# Reading the interface between a minibinder and a DUF3168 protein

The starting design is a 92-residue minibinder that lays two helices across the loops and strands of its target, a DUF3168 domain-containing protein from Bacillota. Every structure and binding effect described here is computed, not measured.

Target sequence: MDAVDLYNNIYSVLANDEDVLNYLGIGASANDLTKEMHLQKRAKPLNIVDHIPLIAFYAPPGGERERGNELVYNTPFRFDIYTNDDVNLAHQIAKRIVALFEGKLMPFQGMENFESKFVTMYESDSGLQNAYCFTVVMQMSVSLDTDDC

Starting design: HLSEKETKKLFKKRLRDIIDLSKYLIKWIRRQHKRGKKFSDKEIEIILKIFDRLAEKQLQLFKKRAKDPEKVKRFQEVRQKLKEDLLREARQ

A model of the two together, with the target as the first chain:
Amino acid sequence: MDAVDLYNNIYSVLANDEDVLNYLGIGASANDLTKEMHLQKRAKPLNIVDHIPLIAFYAPPGGERERGNELVYNTPFRFDIYTNDDVNLAHQIAKRIVALFEGKLMPFQGMENFESKFVTMYESDSGLQNAYCFTVVMQMSVSLDTDDC
Amino acid sequence: HLSEKETKKLFKKRLRDIIDLSKYLIKWIRRQHKRGKKFSDKEIEIILKIFDRLAEKQLQLFKKRAKDPEKVKRFQEVRQKLKEDLLREARQ
């Protein structure tokens, strides 16, 4: 089981959601390159000013196997939402992210997504004077095949 | 290749993992029912597919390390029974 598969599956959910794409200002018909600039699979996004609003997302430390079920891996997953000082838009995107994952079984590629749970949300330092950053943390439950000896 | 004792130990591990997975999924189904969720036939199909894909992975991990057709047959029998339990639970 590869953590990269989780990143790609989360990207696919976000990149195929019309509401997310509309909130990002790129629309449901955006090409792949445009989507990749606004949905970045990394903690430190590139070219924030050029591609705001954007969502940067990654798995922070703290993943562990489910007690009593070694096939289920529980990991936090962090979504950092950058907007051009638009607090309401950042919160709208946060609500949509939660709605997309909370309590849902997702048909992931190369792994299975079980119930995802909202953990917390809070304001983060964007590192830029005119950018607002809002963070959502979800606990993602996914399949993990680890008996590769 | 594994010894007979190692093969039995691996088999028990793989079988226990799918049994535990079915219990996990049944608990999840029951939580959804308590929240008022009623699963469509398509949603039930997704639940069964999730179980079946993971069960298949466990079987292949066993077969990769052990050649024991009788245990493979037994695994498939338990797998089928667990799928039926999941279907029954999801339809409630």

On binder helix 1, L21, Y24, L25 and W28 cover a hydrophobic patch formed by target L71, V72, L105 and F114, and helix 2 adds I47, I50 and L54. Salt bridges line the rim: binder K13 pairs with target E70, R31 and R35 with target E115, R53 with target E112, and K57 with target D145.

Each mutant is made from, and compared with, the best design so far, which we call the template. Mutations are always in the binder.

## 1. Y24F

With Y24F, predicted binding appears essentially unaffected. Phenylalanine rests on target E66, V72 and F114 just as tyrosine does, so the hydroxyl seems to contribute little. The starting design remains the template.

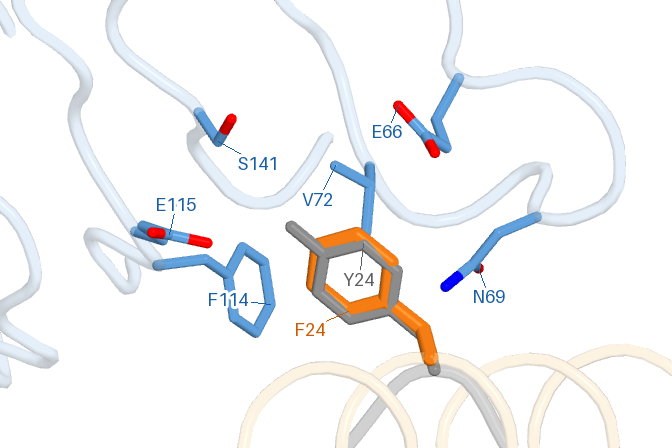
Y24F beside target E66, V72 and F114, with the old side chain gray, the new one orange and target residues blue. The close-ups each come from a single predicted structure, whose polar contacts are dashed; a bond that most other predictions lack is treated as absent in the text.

## 2. Y24M

Modelled binding moves downward after Y24M, and the mutation is dropped. The mutant cannot be placed reliably on the target, so we have no new contacts to read. Since phenylalanine is tolerated, the surface around target V72 and F114 probably prefers a flat ring to a flexible chain.

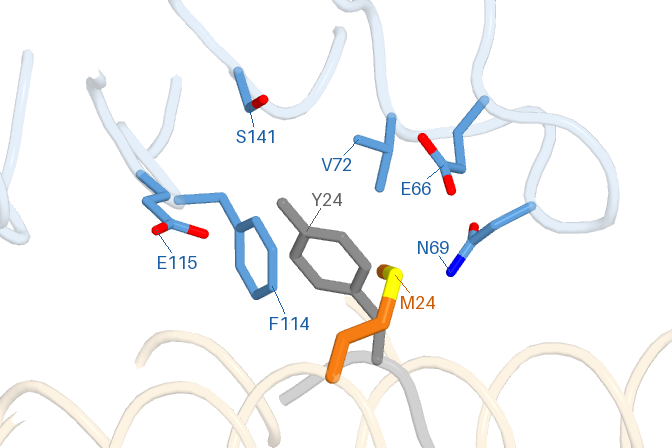
Y24M among target E66, N69, V72 and F114.

## 3. L21Y

L21Y is predicted to make the binder stick less tightly, so leucine stays. It normally nestles against target L71 and F114, whereas the tyrosine mutant finds no convincing docked position. A larger ring with a polar tip may be hard to accommodate there.

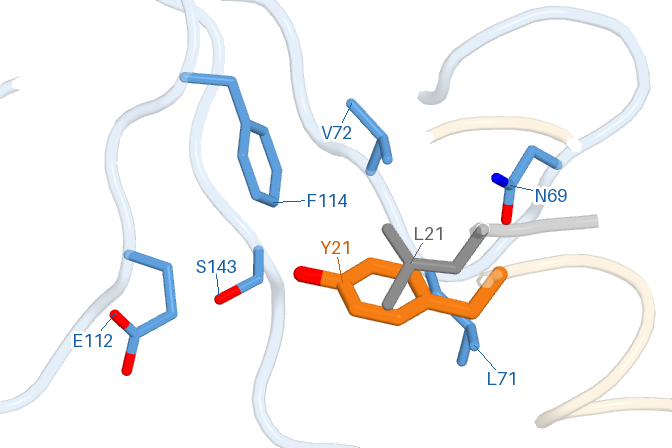
L21Y next to target L71, V72 and F114.

## 4. D17L

Under D17L, the interface is expected to become stronger. The aspartate touches target L71 but sits close to another negative charge, target E70. Leucine packs against both, plausibly replacing repulsion with nonpolar contact. Although binder R31 now lies near the like-charged target K117, this mutant becomes the template.

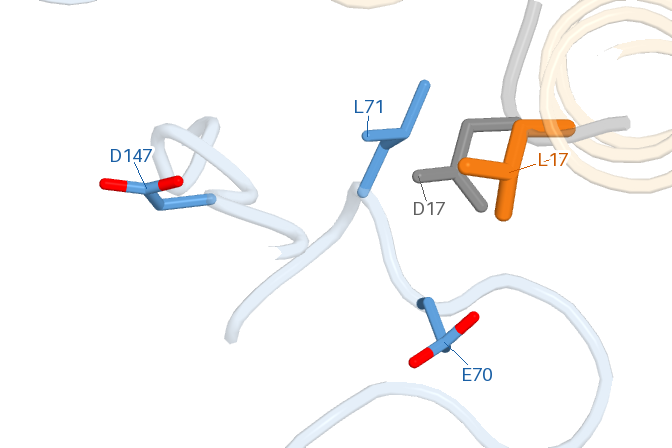
D17L beside target E70 and L71.

## 5. L54Y

The L54Y mutant is predicted to bind far worse and is discarded. Leucine sits against target E112, F114 and S143, and with tyrosine no dependable complex emerges. The likely trouble is too much bulk in a close-fitting site, though there are no contacts to confirm it.

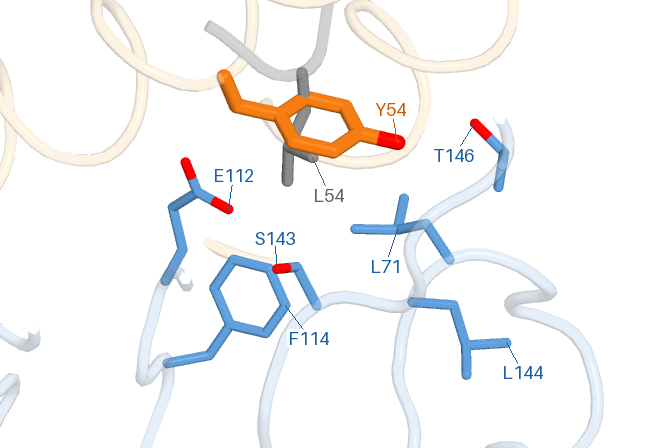
L54Y near target E112, F114 and S143.

## 6. R31M

Swapping in R31M leaves predicted affinity about the same, and the template stands. Arginine forms a salt bridge with target E115 but also lies near target K117, while methionine makes no lasting contact. The lost attraction and the relieved repulsion may roughly cancel.

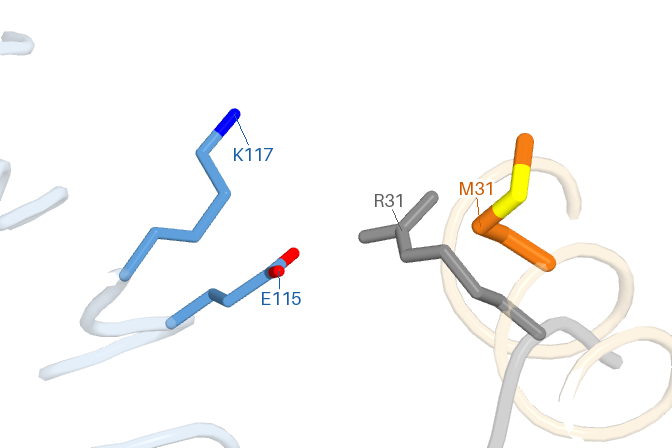
R31M with target E115 and K117.

## 7. W28Y and I50M

With W28Y and I50M together, computed binding is greatly enhanced. Tyrosine keeps the tryptophan's packing on target L105 and E115, but hydrogen-bonds to the backbone of target G103 instead of to E115, which now takes a hydrogen bond from binder Q32. Methionine retains target L105 and E112 and exchanges F114 for M106 and P107.

A well-placed hydroxyl and a longer nonpolar reach could both help, and we cannot divide the credit. Both mutations enter the template.

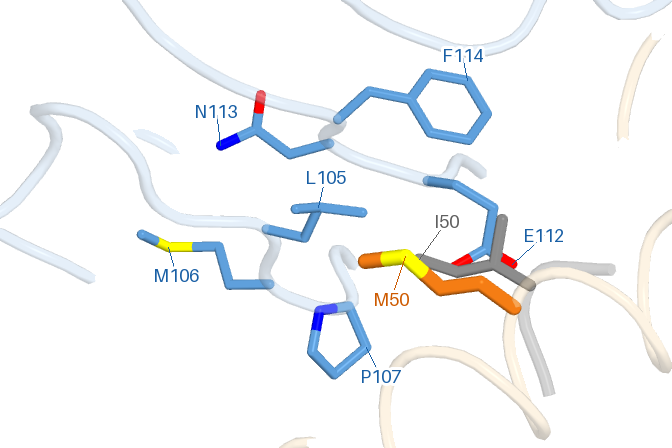
I50M against target L105, M106, P107 and E112.

## 8. K13M and L17N

After K13M and L17N, modelled binding hardly moves either way. Methionine gives up the lysine's salt bridge to target E70, and asparagine keeps the leucine's contact with target L71 but not E70. Binder Q58 also settles onto target L71.

This suggests that the K13 bridge is dispensable, and that removing the negative charge at position 17 may matter more than adding leucine. Neither mutation is kept.

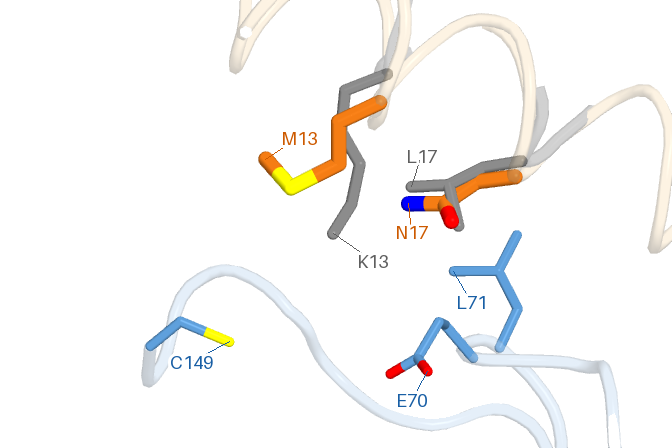
K13M and L17N near target E70, L71 and C149.

## 9. L21F and Y28R

L21F with Y28R is predicted to make the binder stick far less tightly. Phenylalanine keeps target L71 and F114 and adds V72. Arginine gains a salt bridge to target E115 but loses the tyrosine's hold on G103 and L105. Binder I47 picks up target L105, yet L25 leaves target F114, R35 leaves target E115 and M50 leaves target M106.

Either mutation could be disturbing its neighbours, and the template takes neither.

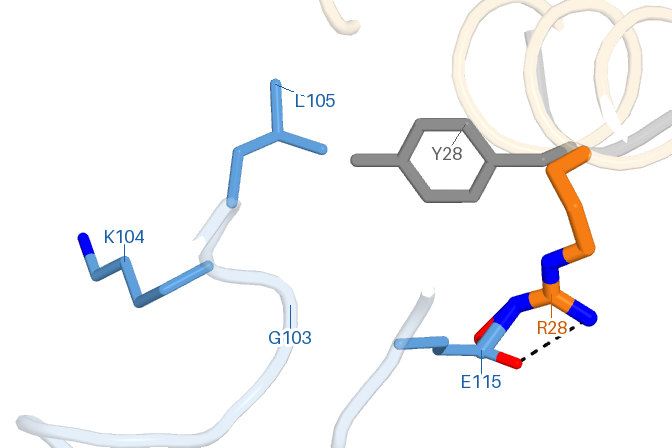
Y28R beside target G103, L105 and E115.

## 10. I46T, I47A and L61F

Under I46T, I47A and L61F, the computed interface becomes stronger. Threonine rests on target P107, which the isoleucine only grazes. Position 47 just brushes target L105 before and after, and the change to phenylalanine moves position 61 from target D147 to T146.

Binder Y24 gains target N69, while binder D20 loses a backbone hydrogen bond to that residue, M50 loses target M106 and K57 loses its bridge to target D145. Better packing along helix 2 may outweigh these losses, but the contacts single out no cause. All three mutations go into the template.

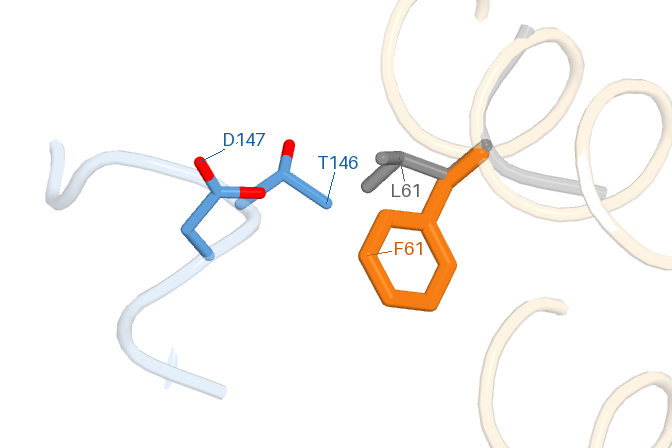
L61F next to target T146 and D147.

## 11. R35H

The R35H mutant binds far worse in the prediction, so arginine stays. Its salt bridge to target E115 disappears, and histidine finds no steady partner. Being shorter and mostly neutral, histidine probably lacks both the reach and the charge for this spot.

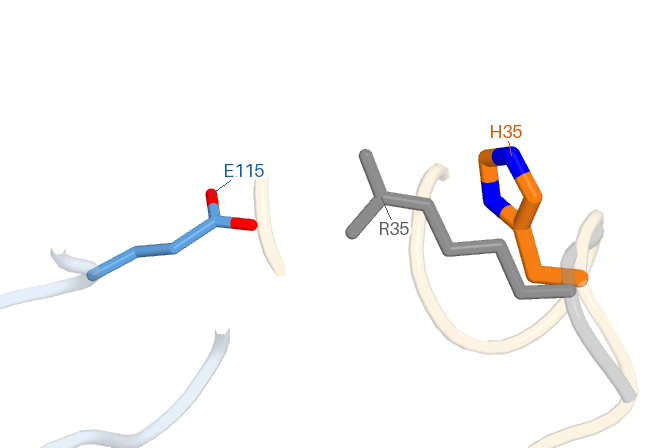
R35H opposite target E115.

## 12. Y24F, Y28L and R31A

Swapping in Y24F, Y28L and R31A is expected to leave a much weaker binder. The whole binder shifts on the target. F24 keeps target F114 and meets E115 but leaves E66, N69 and V72. L28 touches target G103 and L105 without the tyrosine's hydrogen bond, and A31 cannot bridge to target E115.

Binder K13 and R14 move onto target L71 as L21 comes off it, while L25 loses target F114 and Q32 loses target E115. Y24F and R31M were each tolerated on earlier templates, which casts suspicion on Y28L, but the losses may be cumulative. The template is unchanged.

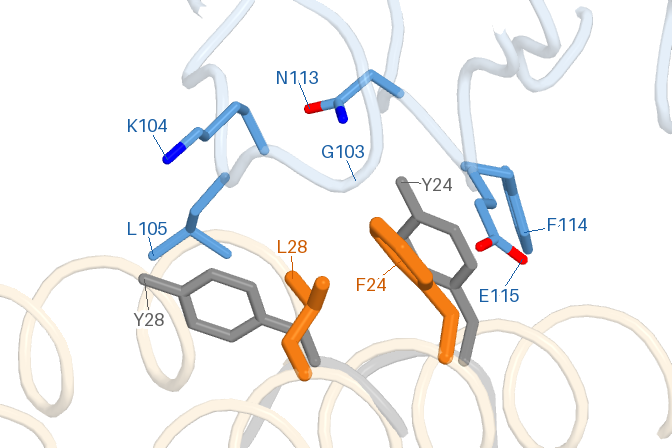
Y24F and Y28L near target G103, L105, F114 and E115, with the old binder overlaid on the new pose.

## 13. L21A

In the presence of L21A, predicted binding is sharply diminished. Alanine only skims target N69 and L71, where leucine presses on L71 and F114. Binder L54 also loses target S143, although L25 gains target L105. Taken with L21Y, this suggests a site that needs filling by a side chain of about leucine's size and shape. The template keeps L21.

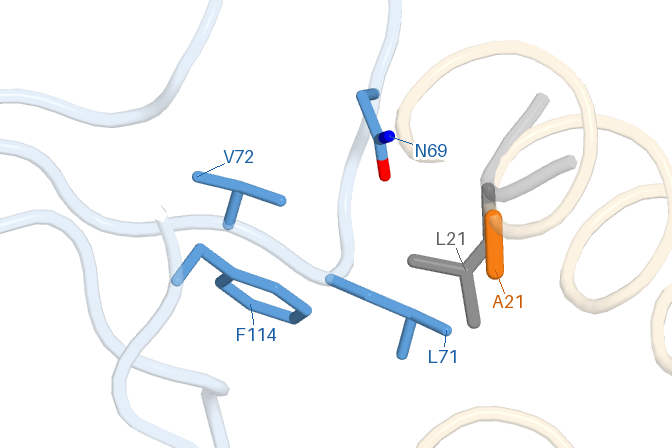
L21A facing target N69, L71 and F114.

## 14. Y24W, Y28K and A47M

Modelled binding stays about level after Y24W, Y28K and A47M. Tryptophan preserves the packing of Y24, reaches target S141 and hydrogen-bonds to target E66. Lysine gives up target G103 and L105, touching only E115, and M47 barely reaches target L105, like the alanine before it.

Binder R16 gains a bridge to target E70, R31 moves away from target K117, and R35 loses its bridge to target E115. Gains around position 24 may offset losses around 28 and 35. None of the three is carried forward.

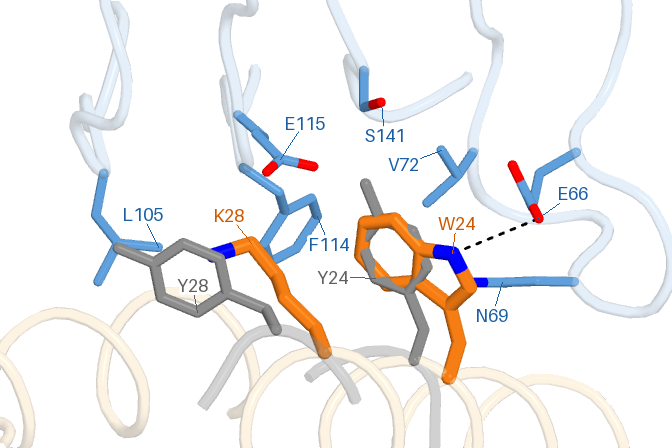
Y24W and Y28K among target E66, L105, F114, E115 and S141.

## 15. R35E

Put simply, R35E loosens the predicted grip, and it is not kept. Glutamate cannot replace the arginine's bridge to target E115 and makes no stable contact. The common thread with R35H seems to be the missing positive charge, but the contacts do not explain why reversing the charge costs less than histidine does.

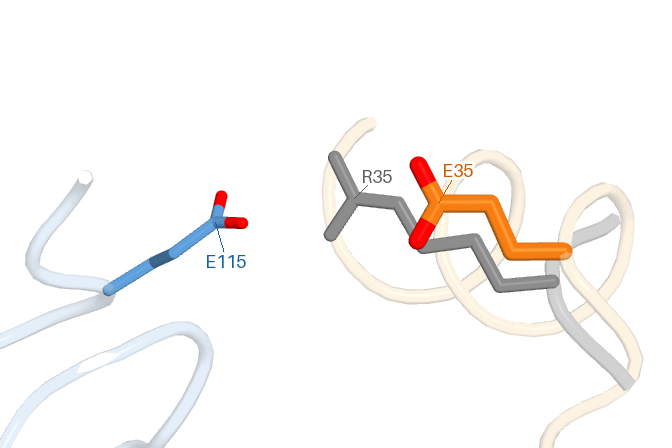
R35E opposite target E115.

## 16. L17R, M50Q and K57T

Under L17R, M50Q and K57T, the interface is predicted to weaken. R17 keeps the leucine's packing and bridges to target E70 and D148, but approaches the target's positive R65. Q50 holds target E112 and hydrogen-bonds to the backbone of target N113, abandoning the methionine's contacts with L105, P107 and F114. T57 rests on target D145, where lysine only grazes T146.

Binder K13 switches from target E70 to D148 and the C149 backbone, and L10 also reaches target C149. Meanwhile Y24 loses target N69 and T46 loses target P107. The new polar contacts probably fail to repay the lost hydrophobic cover, so the template stands.

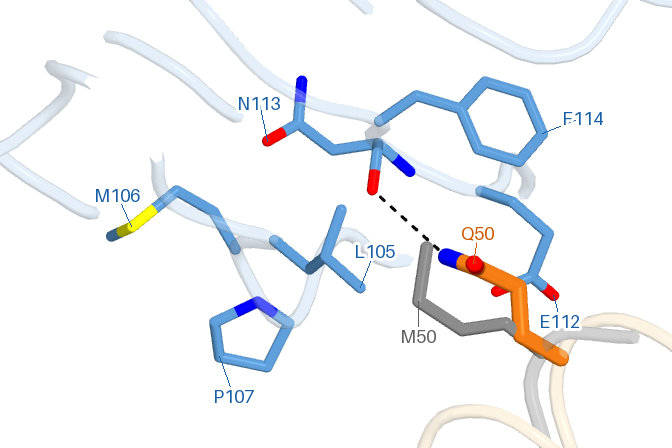
M50Q beside target L105, P107, E112, N113 and F114.

## The resulting design

The best design is mutant 10, which carries D17L, W28Y, I46T, I47A, I50M and L61F and is predicted to bind far better than the start, through a confidently modelled interface.

Final sequence: HLSEKETKKLFKKRLRLIIDLSKYLIKYIRRQHKRGKKFSDKEIETALKMFDRLAEKQLQFFKKRAKDPEKVKRFQEVRQKLKEDLLREARQ

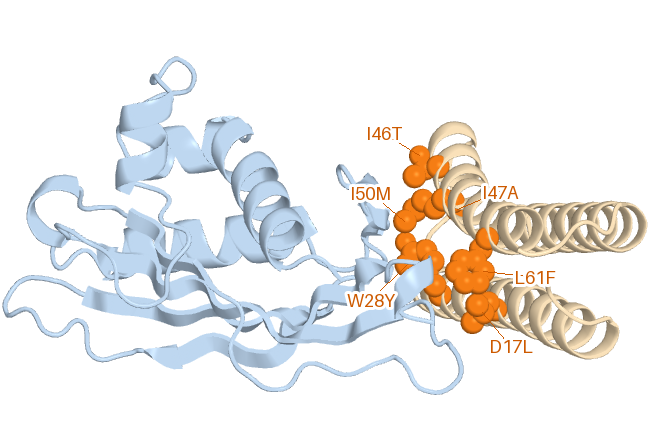
The whole final complex, with the target pale blue, the binder pale orange and side chains that differ from the start as orange spheres.

## What this target wants

The predictions favor close-fitting nonpolar cover over target L71, L105 and F114. At its centre they favor leucine at binder positions 21 and 54, supported by L25, and an aromatic ring at 24. Tyrosine at 28, bonded to the target G103 backbone, and methionine at 50, reaching target P107, are favored as a pair. T46, A47 and F61 are likewise supported only as a group.

Around the acidic rim, they favor arginine at 35 facing target E115 and an uncharged residue such as leucine at 17 beside target E70. Binder R53 bridges to target E112 but is untested, and the bridges from K13 and R31 look more expendable.

The changes to avoid, on these predictions, are tyrosine at 21 or 54, alanine at 21, methionine at 24, aspartate at 17, and histidine or glutamate at 35. Giving up the contacts of Y28 or M50 also looks risky unless something else compensates.